Researcher: The target is a phage tail assembly protein, and the site is a largely helical surface with an adjoining loop. The binder is a 91-residue minibinder.

Target sequence: MDKSRILTSNAPVAREVTFSDGTTETVHFKQVSAGQVRRWRAAEASSDEDERCFSMQRLVAASLCDADGKPVITEAESANLTPTGLTDLFPHVVAVAGIGADQKKSLPSADASTSAAS

Starting binder: SDEDYPPLLILMPDGTIVIYDGNGVTKYPIANLTAEQAIEIVRKIAESMTEESRKIVEKLIEKFKKDKSLKGKKEFFRHFMLVQLDDYFNN

Computed backbone of the complex, before any changes:
Amino acid sequence: MDKSRILTSNAPVAREVTFSDGTTETVHFKQVSAGQVRRWRAAEASSDEDERCFSMQRLVAASLCDADGKPVITEAESANLTPTGLTDLFPHVVAVAGIGADQKKSLPSADASTSAAS
Amino acid sequence: SDEDYPPLLILMPDGTIVIYDGNGVTKYPIANLTAEQAIEIVRKIAESMTEESRKIVEKLIEKFKKDKSLKGKKEFFRHFMLVQLDDYFNN
Repeated sequence: MDKSRILTSNAPVAREVTFSDGTTETVHFKQVSAGQVRRWRAAEASSDEDERCFSMQRLVAASLCDADGKPVITEAESANLTPTGLTDLFPHVVAVAGIGADQKKSLPSADASTSAAS
Repeated sequence: SDEDYPPLLILMPDGTIVIYDGNGVTKYPIANLTAEQAIEIVRKIAESMTEESRKIVEKLIEKFKKDKSLKGKKEFFRHFMLVQLDDYFNN
């Protein structure tokens, strides 16, 4: 089995990000792991806001990179993301992770093979 | 390309909902949405979910109708985001 089929790619994905100040820039993101996504989901399920506080920021730090795949911010720095900065970046982290794309991404409406597997 | 990404709704800590629909990112300050708009958005996204997830979403909608305050709206979107993630992990 080729490991690249089941491990995250380190290849940066370029995305056009429109920041809250109205500027648009090309920003790069790496796919985060399944464990990192589940960690985020678990934190967001908490009724305690303190447990939710930095779950998204940690994912941004793991995903945000330059064109060569080099991290742009550390996890520690990500704790200092502004609220609007986080809002501008985080949806792209999730999009690159492929969340919600499992059985329905690029599927014909009658793709029974994917449905039958579940 | 990103043309077939299913819609994703995320409730950000700054009180913004963000929707990624494969073509772009749309941002709505939650305070600017009426209850009816919030319900419409959530129902549109739920169309891509399993029947079981849609039933849970309809229960969330009924609870939201009983408390349309900003706090109720935030809880509505937060729980919807969780249903969306559960649909992803379980299907």

Modeller: The binder's strands lie against target F90, P91, V94, A95 and I99, while its third helix meets target V37, W40, R41 and E44. Every structure and outcome here expresses a computational model's view of the interface, and none is a laboratory measurement. Each mutant is compared with the template, the best design so far.

Researcher: Binder Y5, in the N-terminal loop, rests against target K105. Is the binder predicted to be weaker or stronger with Y5Q?

Modeller: Neither, so the template stays. The pose shifts, Q5 only grazes target A101, and the third helix loses some contact with target R41 and R52. The tyrosine seems dispensable in this setting.

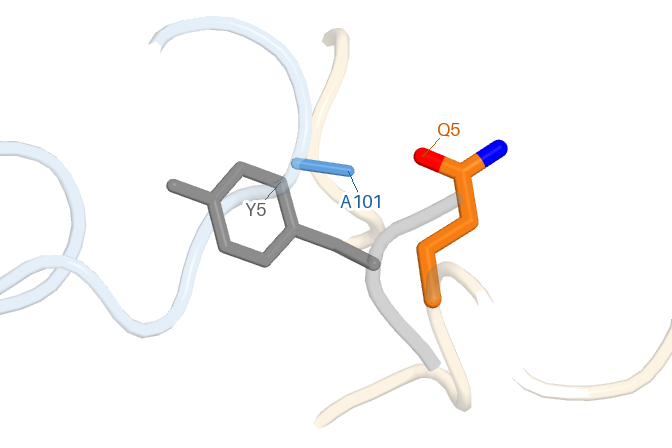
Y5Q near target A101, with the old side chain in gray, the new one in orange and the target in blue. These views use one predicted model apiece and draw its polar contacts as dashes; the discussion ignores those that don't recur across predictions.

Researcher: Binder L8, in the first strand, touches target I99, and Y88, in the third helix, touches target I99 and G100. Might L8R with Y88H be expected to bind more poorly?

Modeller: Yes, far poorer binding is expected. No reliable pose emerges. Charged or more polar groups probably suit the hydrophobic target I99 badly, though either change could be responsible.

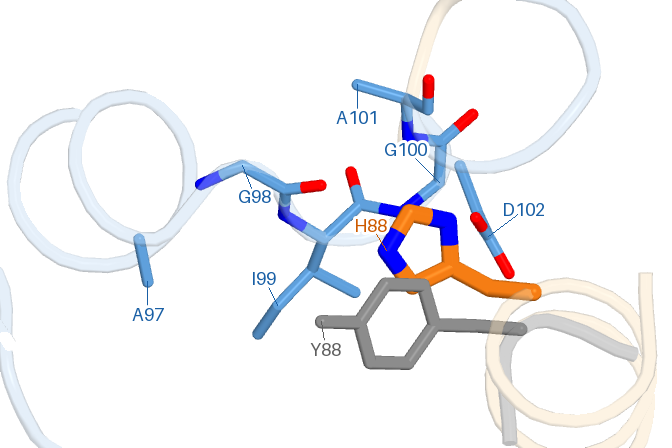
Y88H overlaid on the template's pose, beside target I99, G100 and A101.

Researcher: Binder I10, in the first strand, meets target F90 and V94, while L85, in the third helix, meets target W40 and R41. Do I10V and L85D render the binder less effective?

Modeller: Yes, much less effective in the prediction, with no dependable placement. Valine may leave a gap, and aspartate would be costly to bury against tryptophan, but their effects cannot be separated.

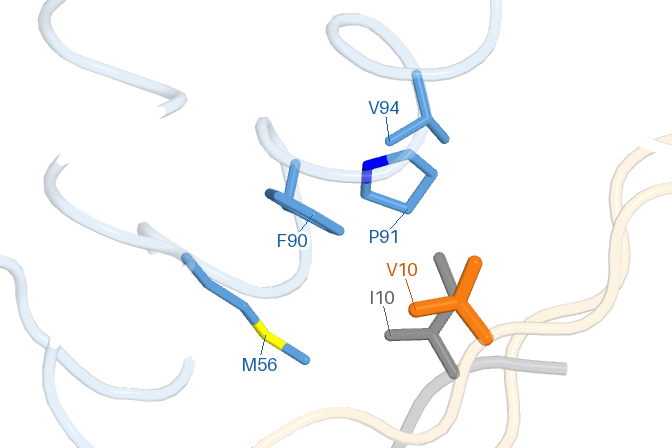
I10V among target M56, F90, P91 and V94.

Researcher: Binder Y20, in the second strand, lies against target A95. How does Y20L affect the thermodynamic favourability of binding?

Modeller: It is predicted to go up greatly, and this mutant becomes the template. L20 keeps target A95 and adds P91 and V94. A smaller, branched side chain without a hydroxyl probably fits this nonpolar helix face more closely.

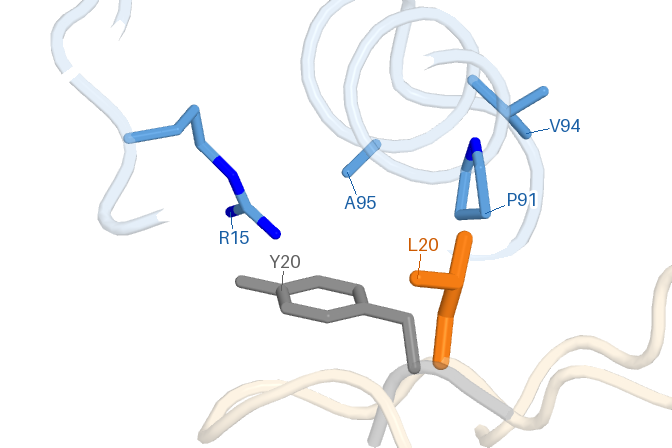
Y20L with target R15, P91, V94 and A95.

Researcher: Binder L8 now touches target I99 and G100, and I10 touches target F90, P91 and V94. Weaker or stronger with L8F and I10F?

Modeller: Weaker, by prediction. F8 trades target G100 for W40, F10 keeps the same partners, and binder F89 loses target R41. Two added rings so close together may crowd the interface.

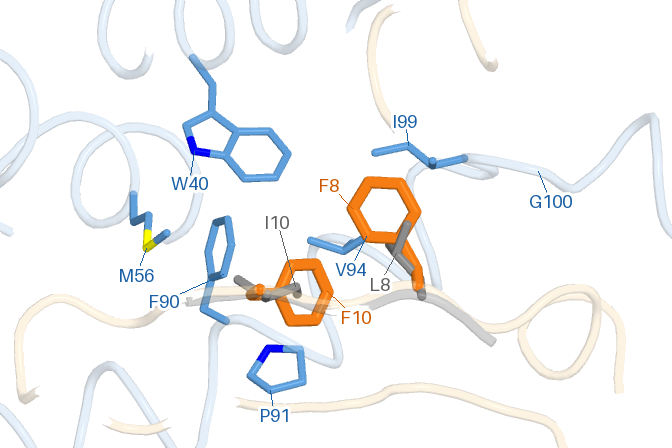
L8F and I10F near target W40, F90, V94 and I99.

Researcher: Binder V18, in the second strand, sits on target P91. Might V18R be expected to bind more poorly?

Modeller: Yes, it should bind far more poorly, and its predicted placement is uncertain. A long, charged arginine probably cannot fit where a compact valine meets the proline ring.

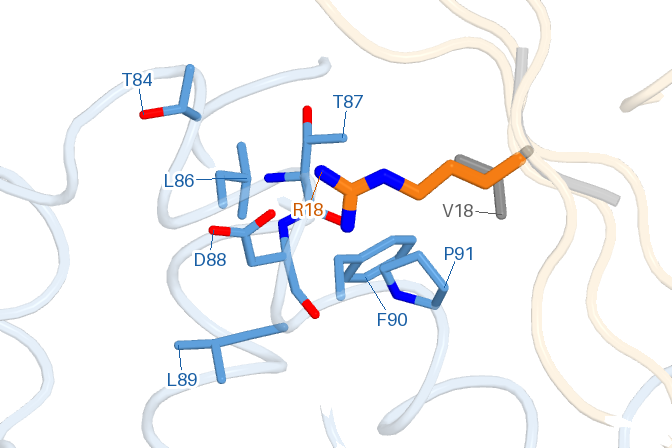
V18R overlaid on the template's pose, near target T87, D88 and P91.

Researcher: Binder loop residue P6 brushes target G100 and A101, and V25, in the third strand, touches target P91. Do P6T and V25I make binding less effective?

Modeller: No, it is modelled as about equally effective, and neither change is kept. T6 hydrogen-bonds to target Q103 and I25 adds target H92, while binder R78 loses its packing against target R52. New contacts need not bring a net gain.

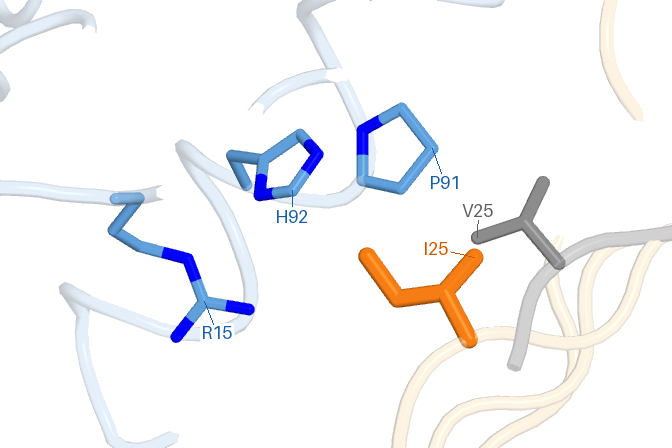
V25I beside target R15, P91 and H92.

Researcher: In the binder's loops, D2 has no steady partner, while D14 touches target P83 and hydrogen-bonds to target T87. What do D2F and D14L do to the favourability of binding?

Modeller: It goes down in the prediction. L14 keeps target P83 but cannot form the hydrogen bond, and F2 finds no partner. Binder P13 and T16 also lose target M56 and T87, respectively. The aspartate may position its loop, though D2F could contribute too.

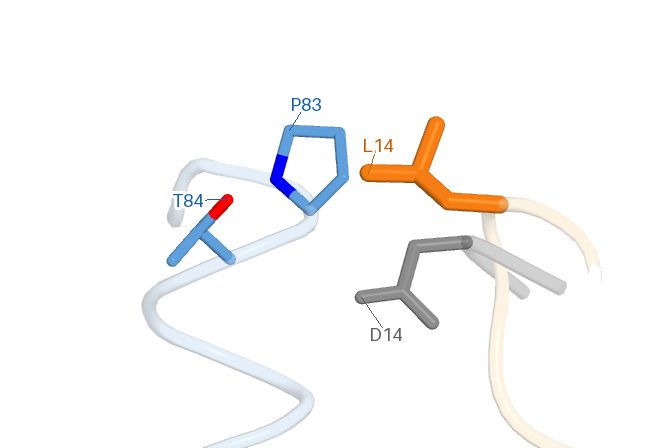
D14L next to target P83 and T84.

Researcher: Weaker or stronger with D2Y alone, at that unengaged loop position?

Modeller: Predicted binding is weaker. Y2 makes no lasting contact either, and binder F89 loses target R41. The local contacts do not explain this result.

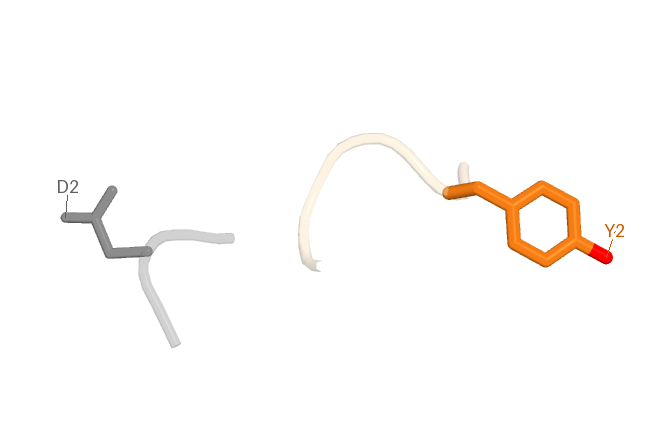
D2Y, with no target residue close enough to be drawn.

Researcher: Binder loop residue P13 nestles against target C53, M56 and L86, and V25 against target P91. Might P13Q with V25I bind more poorly?

Modeller: Yes, much poorer binding is expected, with no trustworthy pose. Since V25I is tolerated alongside P6T, suspicion falls on P13Q, which puts a flexible polar residue in place of a rigid nonpolar one.

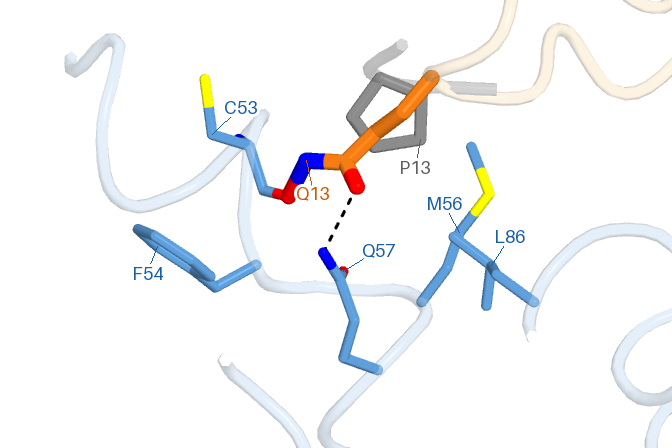
P13Q near target C53, M56 and L86.

Researcher: In the third helix, binder R78 hydrogen-bonds to the backbone of target E44 and S46 and lies against the like-charged target R52. Binder F89 covers target V37, R38 and R41. Do R78Y and F89I render the binder less effective?

Modeller: Yes, far less effective, as modelled. Y78 keeps only the bond to target E44. I89 loses target V37, although its backbone bonds to target R38. Binder L82 loses target A45, while binder M81 gains target M56. Poorer anchoring along the helix is plausible, from either change or both.

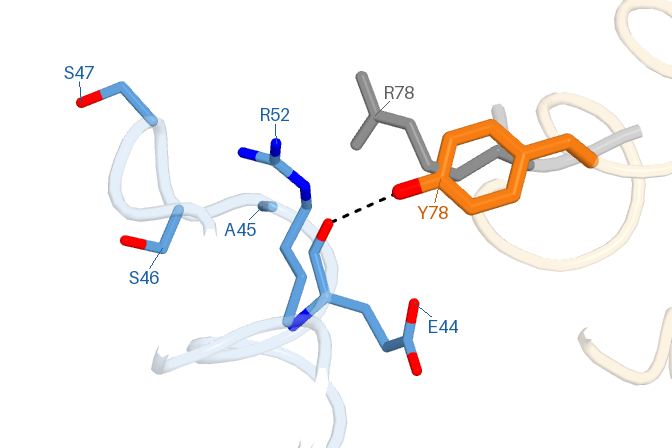
R78Y beside target E44, S46 and R52.

Researcher: In this template, binder Y5 touches target A101, and L85 touches target W40 and R41. How is the favourability of binding affected by Y5T with L85I?

Modeller: It is computed to fall. T5 scarcely reaches target A101, while I85 keeps both partners. Binder L8 and M81 gain target V94 and M56, respectively, but binder F89 loses target R41. The shorter threonine, or isoleucine's branching near the helix backbone, may be the cost.

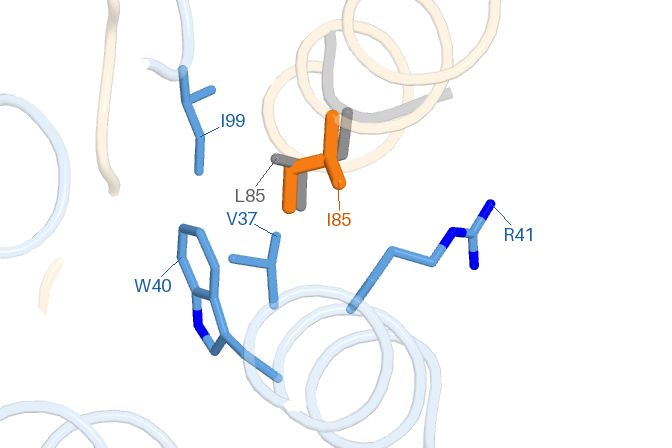
L85I among target V37, W40, R41 and I99.

Researcher: Binder N23, in a loop, and G24, starting the third strand, have no steady target contacts. Weaker or stronger with N23E and G24R?

Modeller: Stronger in the prediction, so both join Y20L in the template. E23 just reaches target R15, R24 has no regular partner, and binder V25 loses target P91. Attraction between glutamate and the target's arginine may help, but so faint a contact cannot settle which change matters.

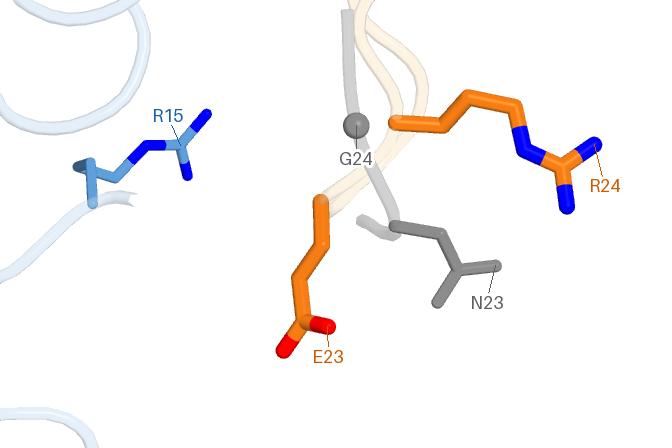
N23E and G24R with target R15.

Researcher: Binder Y5 now lies against target A101 and K104. Might Y5L be expected to bind more poorly?

Modeller: Yes, far poorer binding is expected. L5 has no stable contact, and binder P13, D14 and R78 lose packing against target C53, P83 and R52, respectively, though binder L8 gains target V94. Given the earlier neutral Y5Q, the ring's value may depend on the template, or this spot may prefer a side chain with a polar tip.

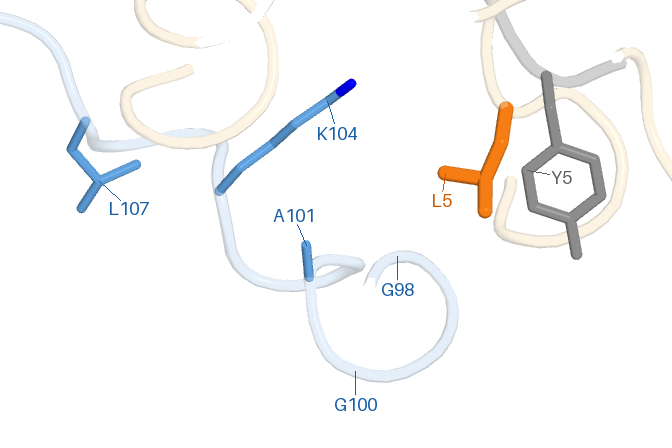
Y5L near target G100, A101 and K104.

Researcher: Binder D2 now grazes target K104. Does D2E render the binder less effective?

Modeller: No, it is predicted to be about equally effective, and the template stays. E2 has no steady partner. Set beside the aromatic replacements, this suggests that the position prefers an acidic or water-loving side chain.

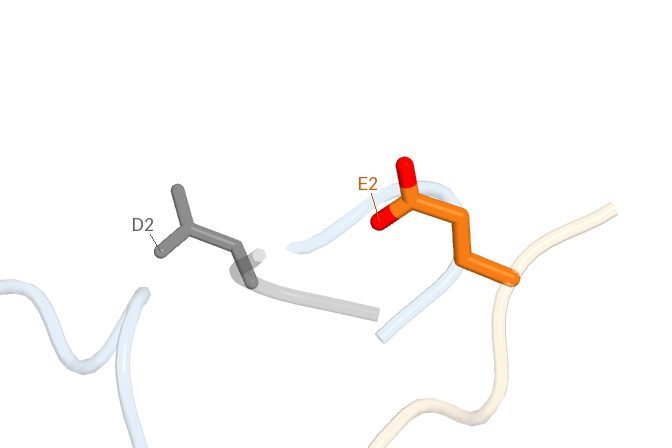
D2E, with no target residue near enough to show.

Researcher: Binder V18 sits on target P91, and D86, in the third helix, forms a salt bridge with target R41. What happens to the favourability of binding with V18N and D86S?

Modeller: It drops sharply in the prediction, leaving no convincing pose. Losing the salt bridge could contribute, as could a polar group against the proline, which would agree with V18R.

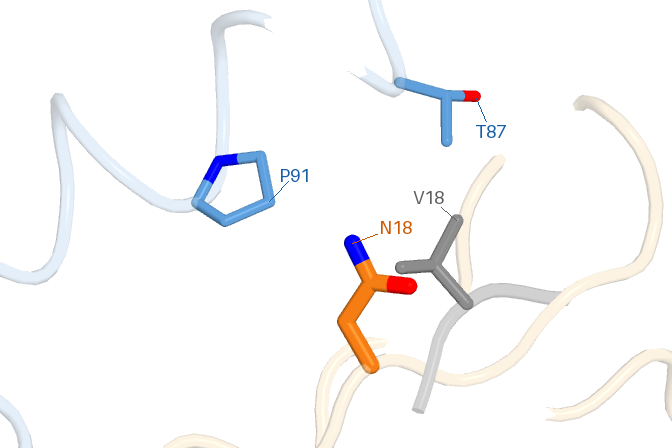
V18N beside target T87 and P91.

Researcher: Binder I10 touches target F90, P91 and V94, while D21, in the second strand, has no steady partner. Weaker or stronger with I10F and D21Q?

Modeller: Stronger, as computed, and both enter the template. F10 trades target P91 for W40, and Q21 brushes target K104. Binder V25 regains target P91, Y88 bonds to the backbone of target G100, and F89 reaches target I99, though binder P13 and M81 lose contacts. The ring may fit when binder L8 stays leucine, unlike in the L8F pairing, but D21Q could also explain the gain.

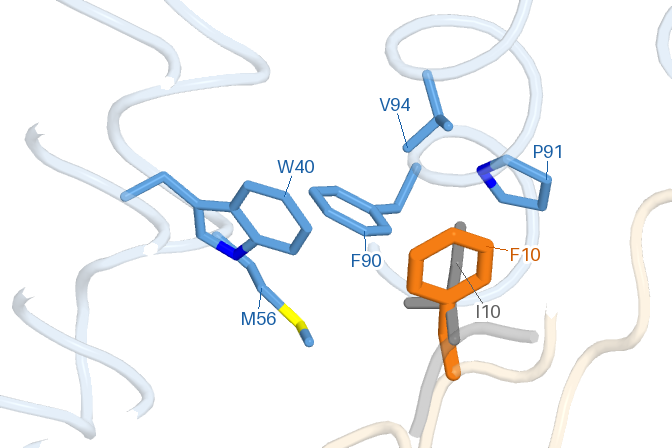
I10F among target W40, M56, F90, P91 and V94.

Researcher: Binder D14 touches target P83 and bonds to target T87. Binder K27, in the third strand, forms a salt bridge with target D88 and bonds to the backbone of target T18. Might D14L with K27R bind more poorly?

Modeller: Yes, poorer binding is expected. R27 keeps both interactions and adds a hydrogen bond to target S20. L14 retains only target P83, and binder T16 again loses target T87. Both D14L mutants thus point to the hold on that threonine, although neither isolates the change.

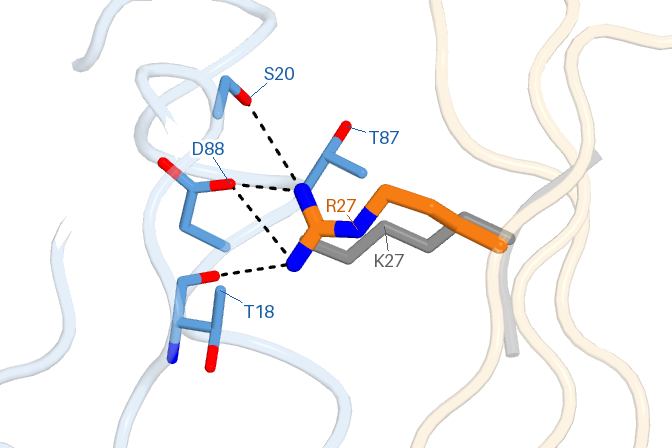
K27R with target T18, S20, T87 and D88.

Researcher: Binder R78 bonds to the backbone of target E44 and lies against the positively charged target R52. Does R78E render the binder less effective?

Modeller: Yes, less effective by prediction. E78 makes no steady contact, binder L82 loses target E44 and A45, and binder D86 loses its salt bridge to target R41. Reversing the charge looks attractive, but glutamate cannot donate the hydrogen bond, and arginine's reach and packing probably help seat the helix.

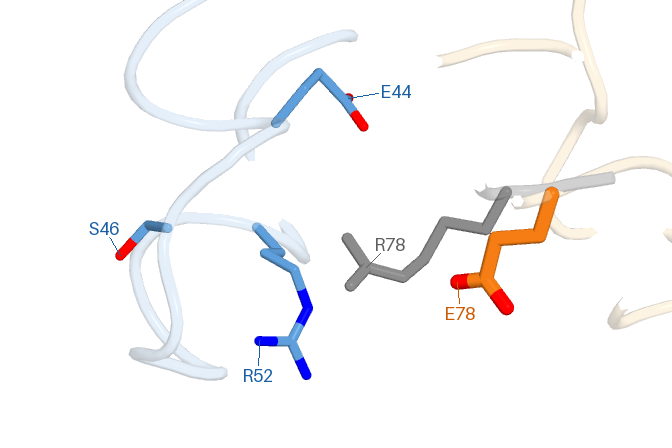
R78E near target E44, S46 and R52.

Researcher: Which design is best overall?

Modeller: The one carrying I10F, Y20L, D21Q, N23E and G24R. It is predicted to bind far better than the start, with a confidently modelled interface in which binder E23 forms a salt bridge with target R15.

Its sequence: SDEDYPPLLFLMPDGTIVILQGERVTKYPIANLTAEQAIEIVRKIAESMTEESRKIVEKLIEKFKKDKSLKGKKEFFRHFMLVQLDDYFNN

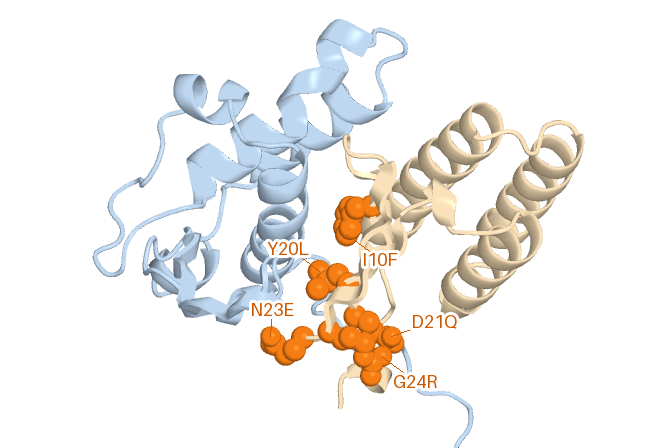
The final complex, with the target in pale blue, the binder in pale orange and side chains that differ from the start as orange spheres.

Researcher: What does this target want from a binder?

Modeller: The predictions favor a closely fitted hydrophobic face. Binder L8 meets target I99, F10 meets target W40, F90 and V94, and compact V18 meets target P91. Leucine at binder position 20, against target V94 and A95, is the clearest single gain. Binder M12 also lies in this patch, though it is never varied.

In the third helix, they favor binder L85 against target W40, and aromatic Y88 and F89 near target I99. Around the edge they favor polar pairings: binder D14 with target T87, E23 with target R15, K27 with target D88, D86 with target R41, and R78 with the backbone of target E44. The binder's loops fare best with an acidic residue at 2, tyrosine at 5 and proline at 13. Many of these preferences rest on paired changes and are less certain for it.

The predictions argue against charged or polar groups in the hydrophobic face, rings at both binder positions 8 and 10, hydrophobic replacements for the loop aspartates, and reversing binder R78 merely because a like charge sits nearby.